Editing a nanobody against HypA

The target is the hydrogenase maturation factor HypA from Caldimicrobium thiodismutans.

Target sequence: MHEYSLFLSLLKTIEEYLKPYEKPKISKVILSIGIYSGVDLEYLDEVIRNFKVGTLLEEAEIIFEREPLRVQCFQCGKIGEPTIQSASCPFCGSFDTKIIGGFDFILRTLEIEDEEGSPN

Starting nanobody, numbered sequentially along the chain: QVQLVESGGGLVQAGGSLRLSCAASGYTDGIDWMGWYRQAPGKERELVAGIRSGVDVIYYADSVKGRFTISRDNAKNTVYLQMNSLKPEDTAVYYCAAARLYSDEPPYWGQGTQVTVSS

This is the structural model for those sequences.
């Protein structure tokens, strides 16, 4: 089950980022979901709600942000959403572009309640 | 050395909003934490909000949760504090701070910007 595996991987990733903190409390998690990531957002939301009990995420608010396909143009330097049929620059039409968004599932933000790990 | 320049402070009516900015310049390599402190007259300086690079690991003091939002622009080495629903109790000098969390180097401080919230 792909979304359950994503949830377990998310927990592991969060634990790694929070290792410097002793018993951190997470109030919010923001996930970036690329439109071509292959992630079923509605099912992932259901998996998280059902399986977060007893984890670091039990009381956290989980926010999902859709990320559209985005390209960086090497001809004109602008960033934009390409046409569906090609990864061409929407501003100048160049095919000299790099896909920089829309394909990934990314942990973007962790909001914590503890100031532990802040500079002295 | 790193220099921090705050802007955006001022006088505002209760319930109003302000946006603070802090631009870091100089030798900024390795700066991986930035934050806002405040100090009201007769009180100790307190951490209001902090943000860590990589995954944005964000902290807010309880007194500002839901009203203040910290964000960053890594390309400009700039951190912002959006302050909404301001209260007279938020009146303070607001200081930007920046740090390399995994070094022995002390944090860098800005000069501060005054925020005054009238009732």
């Amino acid at each position: 089950m792909h979304e359950y595996s994503l949830f377990l991987s998310l927990l592991k990733t969060i634990e790694e980022y929070l290792k410097p903190y002793e018993k951190p409390k997470i109030s919010k998690v923001i996930l970036s979901i690329g439109i071509y990531s292959g992630v079923d957002l509605e099912y992932l939301d259901e998996v998280i709600r059902n399986f977060k009990v007893g984890t670091l995420l039990e009381e956290a608010e989980i926010i999902f942000e859709r990320e559209p396909l985005r390209v960086q143009c090497f001809q004109c330097g602008k960033i934009g959403e390409p046409t569906i049929q090609s990864a061409s620059c929407p501003f100048c039409g160049s095919f000299d572009t790099k896909i920089i968004g829309g394909f990934d599932f990314i942990l973007r933000t962790l909001e914590i309640e503890d100031e532990e790990g802040s500079p002295n | 050395q790193v220099q921090l320049v705050e802007s955006g402070g001022g006088l505002v009516q209760a319930g109003g909003s302000l946006r603070l900015s802090c631009a870091a310049s100089g030798y900024t390599d390795g700066i991986d934490w930035m934050g806002w402190y405040r100090q009201a007259p007769g009180k100790e300086r307190e951490l209001v909000a902090g943000i860590r690079s990589g995954v944005d690991v964000i902290y807010y003091a309880d007194s500002v949760k839901g009203r203040f939002t910290i964000s960053r622009d890594n390309a400009k080495n700039t951190v912002y504090l959006q302050m909404n629903s301001l209260k007279p109790e938020d009146t303070a000098v607001y200081y930007c701070a920046a740090a390399r969390l995994y070094s022995d180097e002390p944090p860098y401080w800005g000069q501060g910007t005054q925020v005054t919230v009238s009732s």

All structures and binding effects described here are predicted by computation, and none has been measured.

The first variant is V57I+P107L, with the starting design as the reference. Binder Val57 in CDR2 rests against target Tyr21 and Ile112, while Pro107 in CDR3 grazes target Asn120. Predicted affinity is essentially unchanged, so the reference stays. Ile57 trades target Tyr21 for Leu18 and Leu107 reaches target Pro119, apparently rearranging nonpolar contact without net gain.

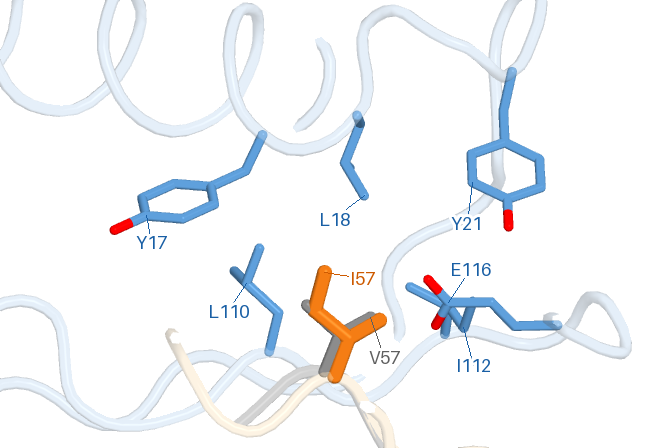
V57I near target Leu18, Tyr21 and Ile112, with the old side chain gray, the new one orange and target residues blue. Throughout, dashed lines are the polar contacts of just the one model drawn; the text follows the consensus of the predictions, so the two can differ.

In I58H+A99V, binder Ile58 starts out against target Thr109, forming backbone hydrogen bonds with target Leu110 and Ile112, as paired strands do. Binder Ala99 touches target Pro119. The variant ranks lower and has no reliable pose. Polar histidine may suit the strand poorly, though valine could also be responsible.

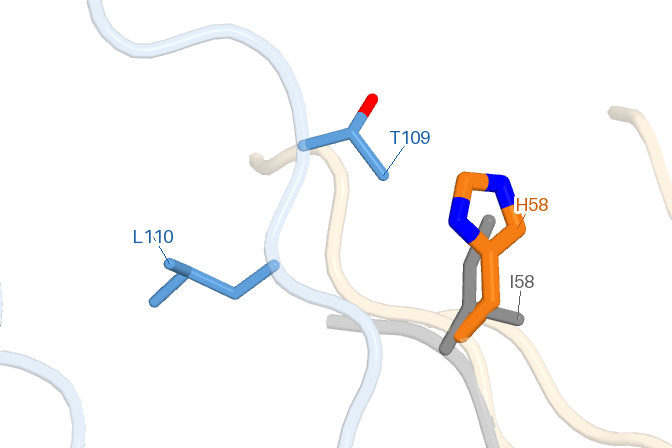
I58H laid onto the reference pose, beside target Thr109 and Leu110.

R52F+D56E changes two CDR2 residues. Arg52 brushes target Tyr17, Pro20 and Tyr21, while Asp56 bonds backbone to backbone with target Arg108 and Leu110 and touches target Thr109. Predicted affinity is lower. The binding arrangement is uncertain, so contacts cannot explain the loss.

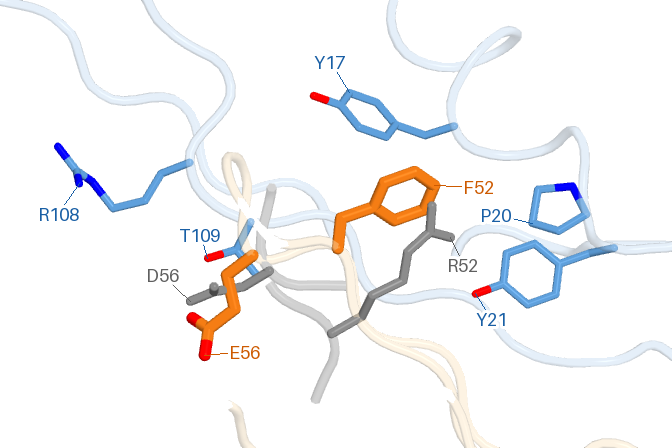
R52F and D56E with target Tyr17, Pro20, Tyr21, Arg108 and Thr109.

D56F+I58V replaces both binder residues that pair with the backbone of target Arg108, Leu110 and Ile112. It ranks lower, without a dependable pose. Backbone bonds need no particular side chain, but a bulky ring at 56 or reduced packing at 58 might unsettle the pairing.

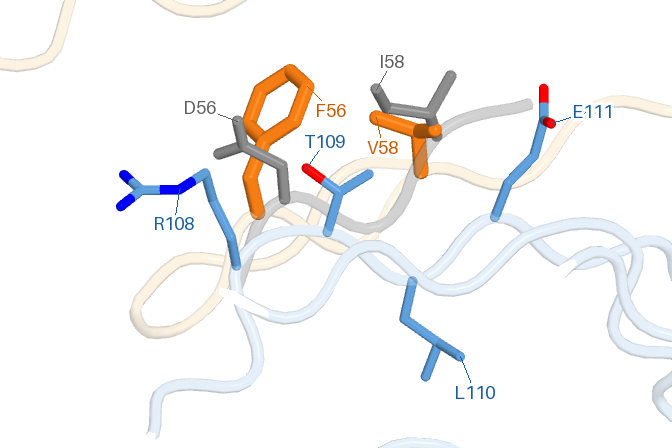
D56F and I58V along target Arg108 to Glu111.

Next comes V55R+Y59Q. Binder Val55 sits against target Tyr17, Leu107, Thr109 and Leu110, and binder Tyr59 lies along target Glu113 to Glu115. Predicted affinity falls, and the complex cannot be modelled with confidence. Charged arginine plausibly fits the largely hydrophobic patch badly, but losing the tyrosine ring may also matter.

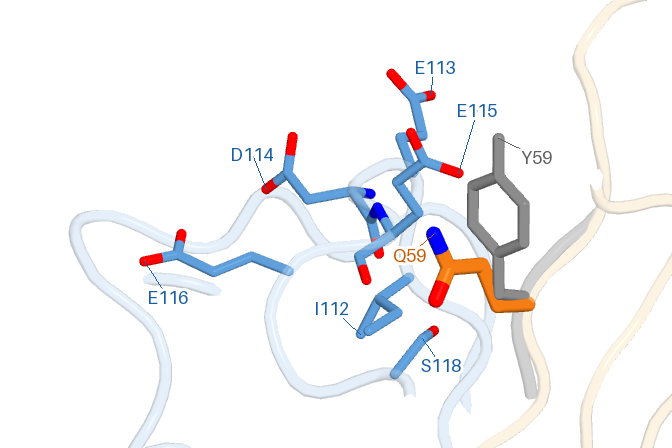
Y59Q laid onto the reference pose, near target Ile112 to Glu116 and Ser118.

A99K+P107Y alters CDR3 where it meets the target's C-terminal tail, with Ala99 on target Pro119 and Pro107 just reaching target Asn120. Predicted affinity is much higher, and this variant becomes the reference. Tyr107 hydrogen-bonds to the backbone of target Pro119, while Lys99 only skims target Asn120. Binder Leu47 gains target Gly117 and Ser118, and binder Arg52 settles against target Tyr17, although Ile58 and Tyr59 lose some packing. The pair probably helps seat the tail against the nanobody.

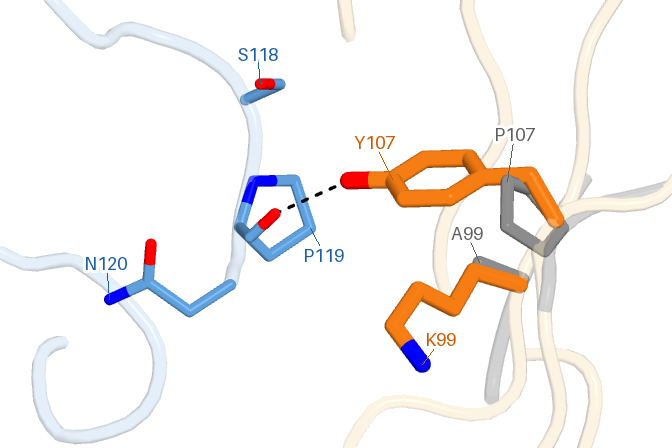
A99K and P107Y with target Ser118, Pro119 and Asn120, the old binder laid onto the new pose.

R52L+V55P+I58L reworks CDR2. Arg52 currently touches target Tyr17 and hydrogen-bonds to its backbone, Val55 covers target Tyr17, Leu107, Thr109 and Leu110, and Ile58 pairs with target Leu110 and Ile112. The variant ranks higher, and all three edits carry forward. Leu52 meets target Tyr21, Pro55 contacts target Tyr17, Leu107 and Arg108, and Leu58 keeps the backbone bonds while restoring contact with target Thr109. Binder Val57 also gains target Leu18. Better hydrophobic fit and a proline-stiffened turn may together outweigh the lost hydrogen bond.

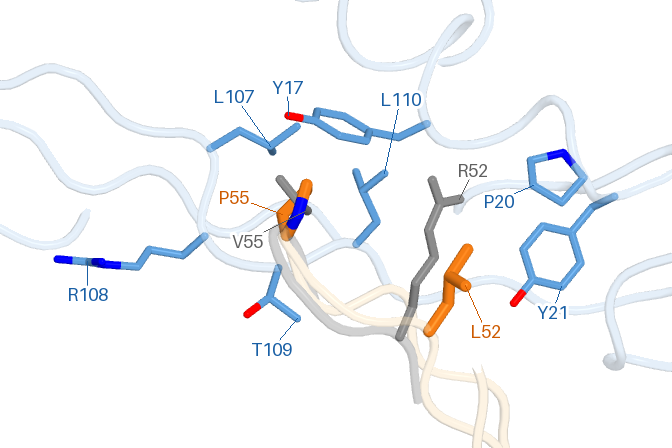
R52L and V55P with target Tyr17, Pro20, Tyr21 and Leu107 to Leu110.

In W33L+G54P, the outgoing residues are CDR1's Trp33, which lies against target Ser118 and Pro119, and CDR2's Gly54, which grazes target Tyr17. Predicted affinity is far lower, and no trustworthy pose emerges. Leucine may offer the tail too little surface, or proline may forbid a turn that glycine allows.

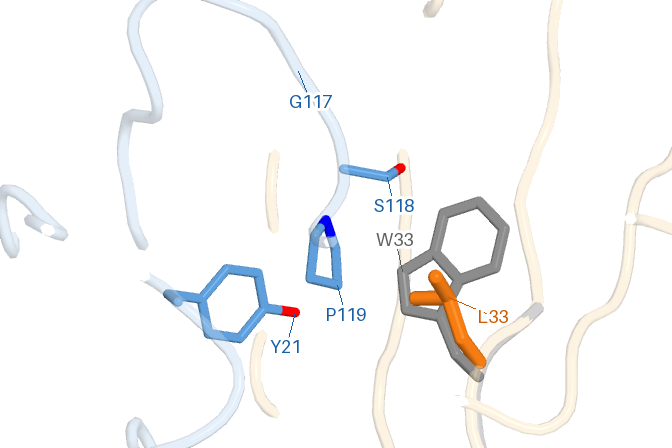
W33L near target Tyr21, Gly117, Ser118 and Pro119.

D32N+Y107H changes binder Asp32, which has no consistent target contact, and Tyr107, which bonds to the backbone of target Pro119. Predicted affinity rises, making this the new reference. Asn32 still makes no lasting contact and His107 only brushes target Ser118, but binder Lys99 now rests on target Pro119 and bonds to its backbone. The smaller ring may give lysine room, and removing a negative charge could suit the acidic target.

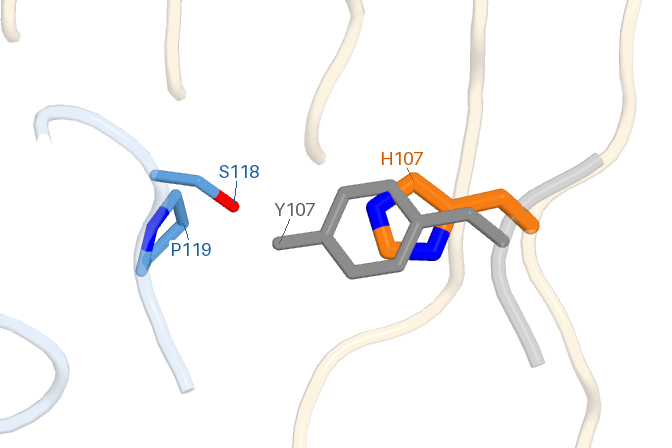
Y107H beside target Ser118 and Pro119.

In L52I+D56S+H107Y, binder Leu52 begins against target Tyr21, Asp56 paired with target Arg108 and Leu110, and His107 at the edge of target Ser118. The variant ranks lower and is set aside. Ile52 and Ser56 preserve their predecessors' contacts. Tyr107 recovers its bond to target Pro119 while binder Lys99 loses its own, suggesting that they compete for it. Other contacts shift too, including binder Val57 leaving target Tyr21, so the cause remains open.

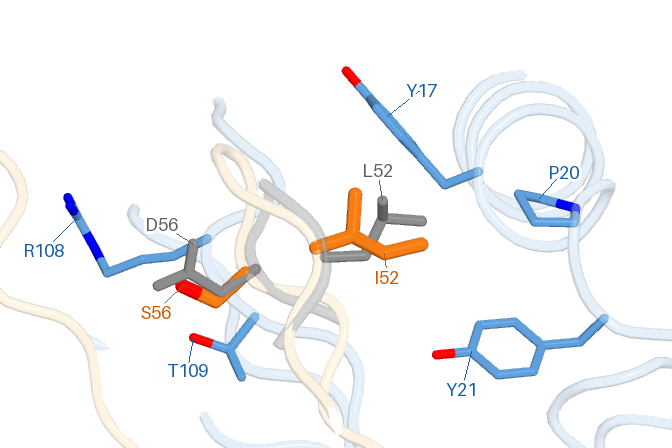
L52I and D56S with target Tyr17, Pro20, Tyr21, Arg108 and Thr109.

D56E+K99T+Y102D edits the binder's strand-pairing Asp56, along with Lys99, which hydrogen-bonds to target Ser118 and Pro119, and Tyr102, which skims target Lys19, Pro20 and Asn120. Predicted affinity drops sharply, with no credible pose. Threonine is probably too short to replace lysine's bonds, and the added negative charge may hurt as well.

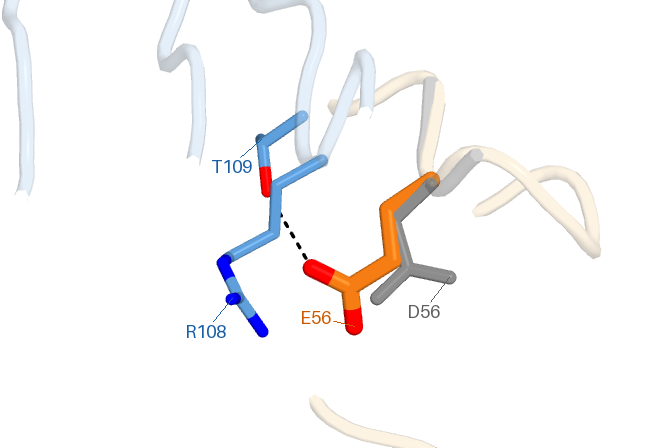
D56E beside target Arg108 and Thr109.

L58E+L101P replaces two binder leucines: Leu58 on target Thr109, and CDR3's Leu101 on target Pro20 and Pro119. This variant ranks far lower. Glu58 retains the packing and backbone bonds, but Pro101 merely grazes target Asn120, and binder Pro55 loses target Arg108. Likely costs are the missing hydrophobic contact at 101 and a negative charge near target Glu111.

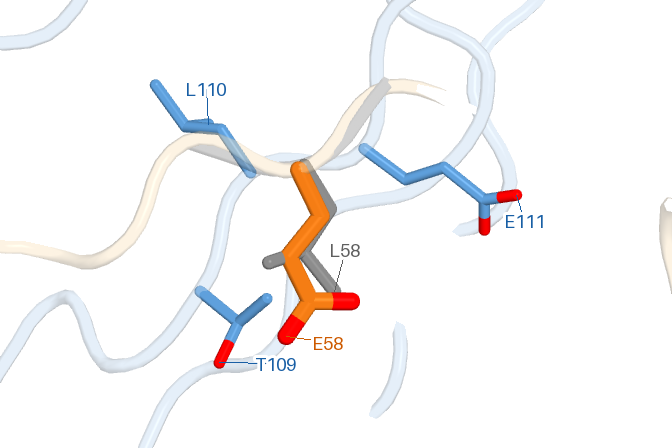
L58E with target Thr109, Leu110 and Glu111.

P55V+L58I+Y102R restores two starting residues and changes a peripheral one. Binder Pro55 touches target Tyr17, Leu107 and Arg108, Leu58 lies on target Thr109, and Tyr102 has only glancing contacts. The ranking is about level, and the reference is kept. Val55 adds target Thr109, Ile58 matches leucine's contacts, and Arg102 finds no stable partner. Positions 55 and 58 seem to accept either nonpolar option, which hints that R52L mattered in the earlier gain.

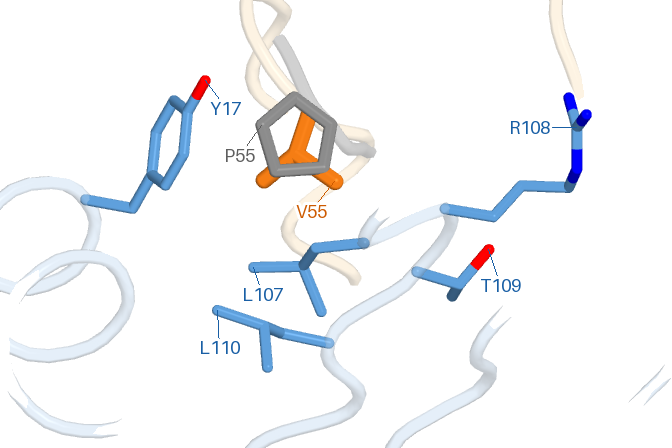
P55V with target Tyr17 and Leu107 to Leu110.

L58N+Y102T again changes binder Leu58, on the target strand, and Tyr102, loosely near target Lys19, Pro20 and Asn120. Predicted affinity is much lower, and the pose is unresolved. Since a variant lacking Tyr102 held level, suspicion falls more on asparagine, which is polar and generally a poor strand former.

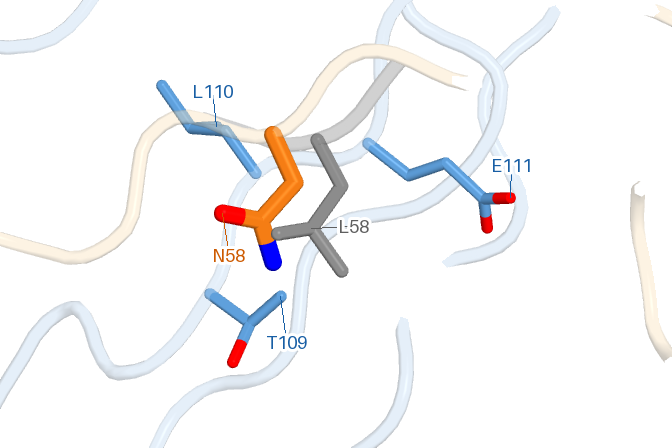
L58N beside target Thr109, Leu110 and Glu111.

P55Q+Y59L takes binder Pro55 from its place against target Tyr17, Leu107 and Arg108, and Tyr59 from against target Gly117. It ranks far below the reference and yields no convincing pose. Flexible, polar glutamine may fit the patch poorly, or leucine may not replace the flat ring beside the tail.

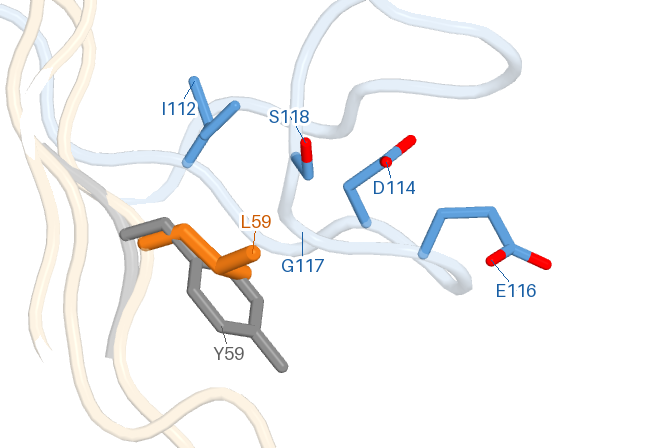
Y59L laid onto the reference pose, near target Ile112, Asp114 and Glu116 to Ser118.

P55Q+D56E+Y59L repeats those edits and lengthens binder Asp56, the backbone partner of target Arg108 and Leu110. Predicted affinity is again far lower than the reference's, with the pose uncertain. Glutamate offers no rescue, but the other two edits obscure any harm of its own.

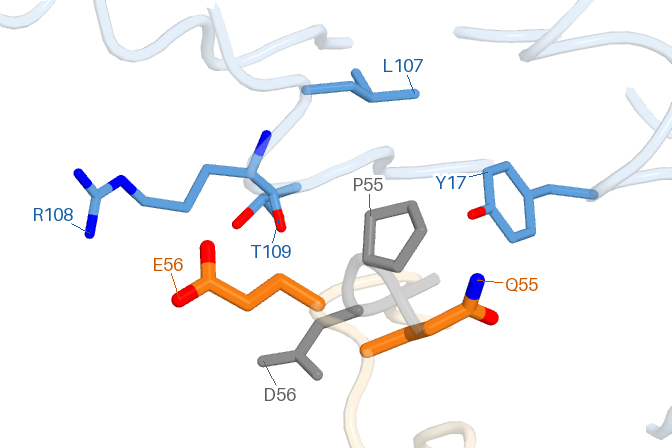
P55Q and D56E laid onto the reference pose, with target Tyr17 and Leu107 to Thr109.

V57M+Y59H changes binder Val57, nestled among target Leu18, Tyr21, Leu110 and Ile112, and Tyr59, on target Gly117. The variant ranks much lower. Yet Met57 keeps those neighbors and adds target Tyr17, while His59 keeps its contact and bonds to the backbone of target Ile112. The contacts do not explain the loss, though methionine might crowd the pocket.

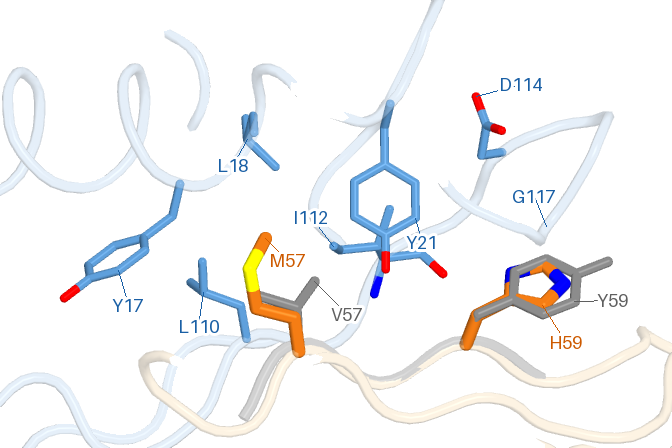
V57M and Y59H with target Tyr17, Leu18, Tyr21, Leu110, Ile112, Asp114 and Gly117.

The best design overall carries D32N+R52L+V55P+I58L+A99K+P107H. Its predicted affinity is far higher than the starting design's, and its modelled interface is moderately confident.

Final sequence: QVQLVESGGGLVQAGGSLRLSCAASGYTDGINWMGWYRQAPGKERELVAGILSGPDVLYYADSVKGRFTISRDNAKNTVYLQMNSLKPEDTAVYYCAAKRLYSDEPHYWGQGTQVTVSS

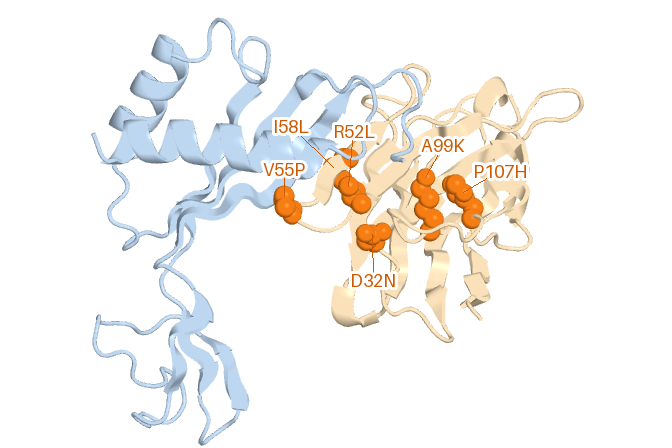
The whole final complex, with the target pale blue, the binder pale orange and side chains that differ from the start as orange spheres.

The predictions favor a binder whose CDR2 pairs with the target strand from Arg108 to Ile112 through the backbones of Asp56 and Leu58. Around that pairing, they favor compact nonpolar side chains: leucine at binder 52 against target Tyr21, proline or valine at 55 against target Tyr17 and Leu107, valine or isoleucine at 57 between helix and strand, and leucine or isoleucine at 58. In the framework, Tyr60 rests on target Glu111 and Lys65 forms a salt bridge with target Glu113, though neither was varied.

At the target's tail, Gly117 to Pro119, the predictions favor packing by binder Trp33, Leu47, Tyr59 and Leu101, plus hydrogen bonds from Lys99, accompanied by His107 and Asn32. They disfavor variants with polar or charged residues at 55 or 58, a changed side chain at 56, methionine at 57, proline at 54 or 101, or the loss of Trp33, Tyr59 or Lys99. Because every edit came with others, these preferences describe combinations more securely than single residues.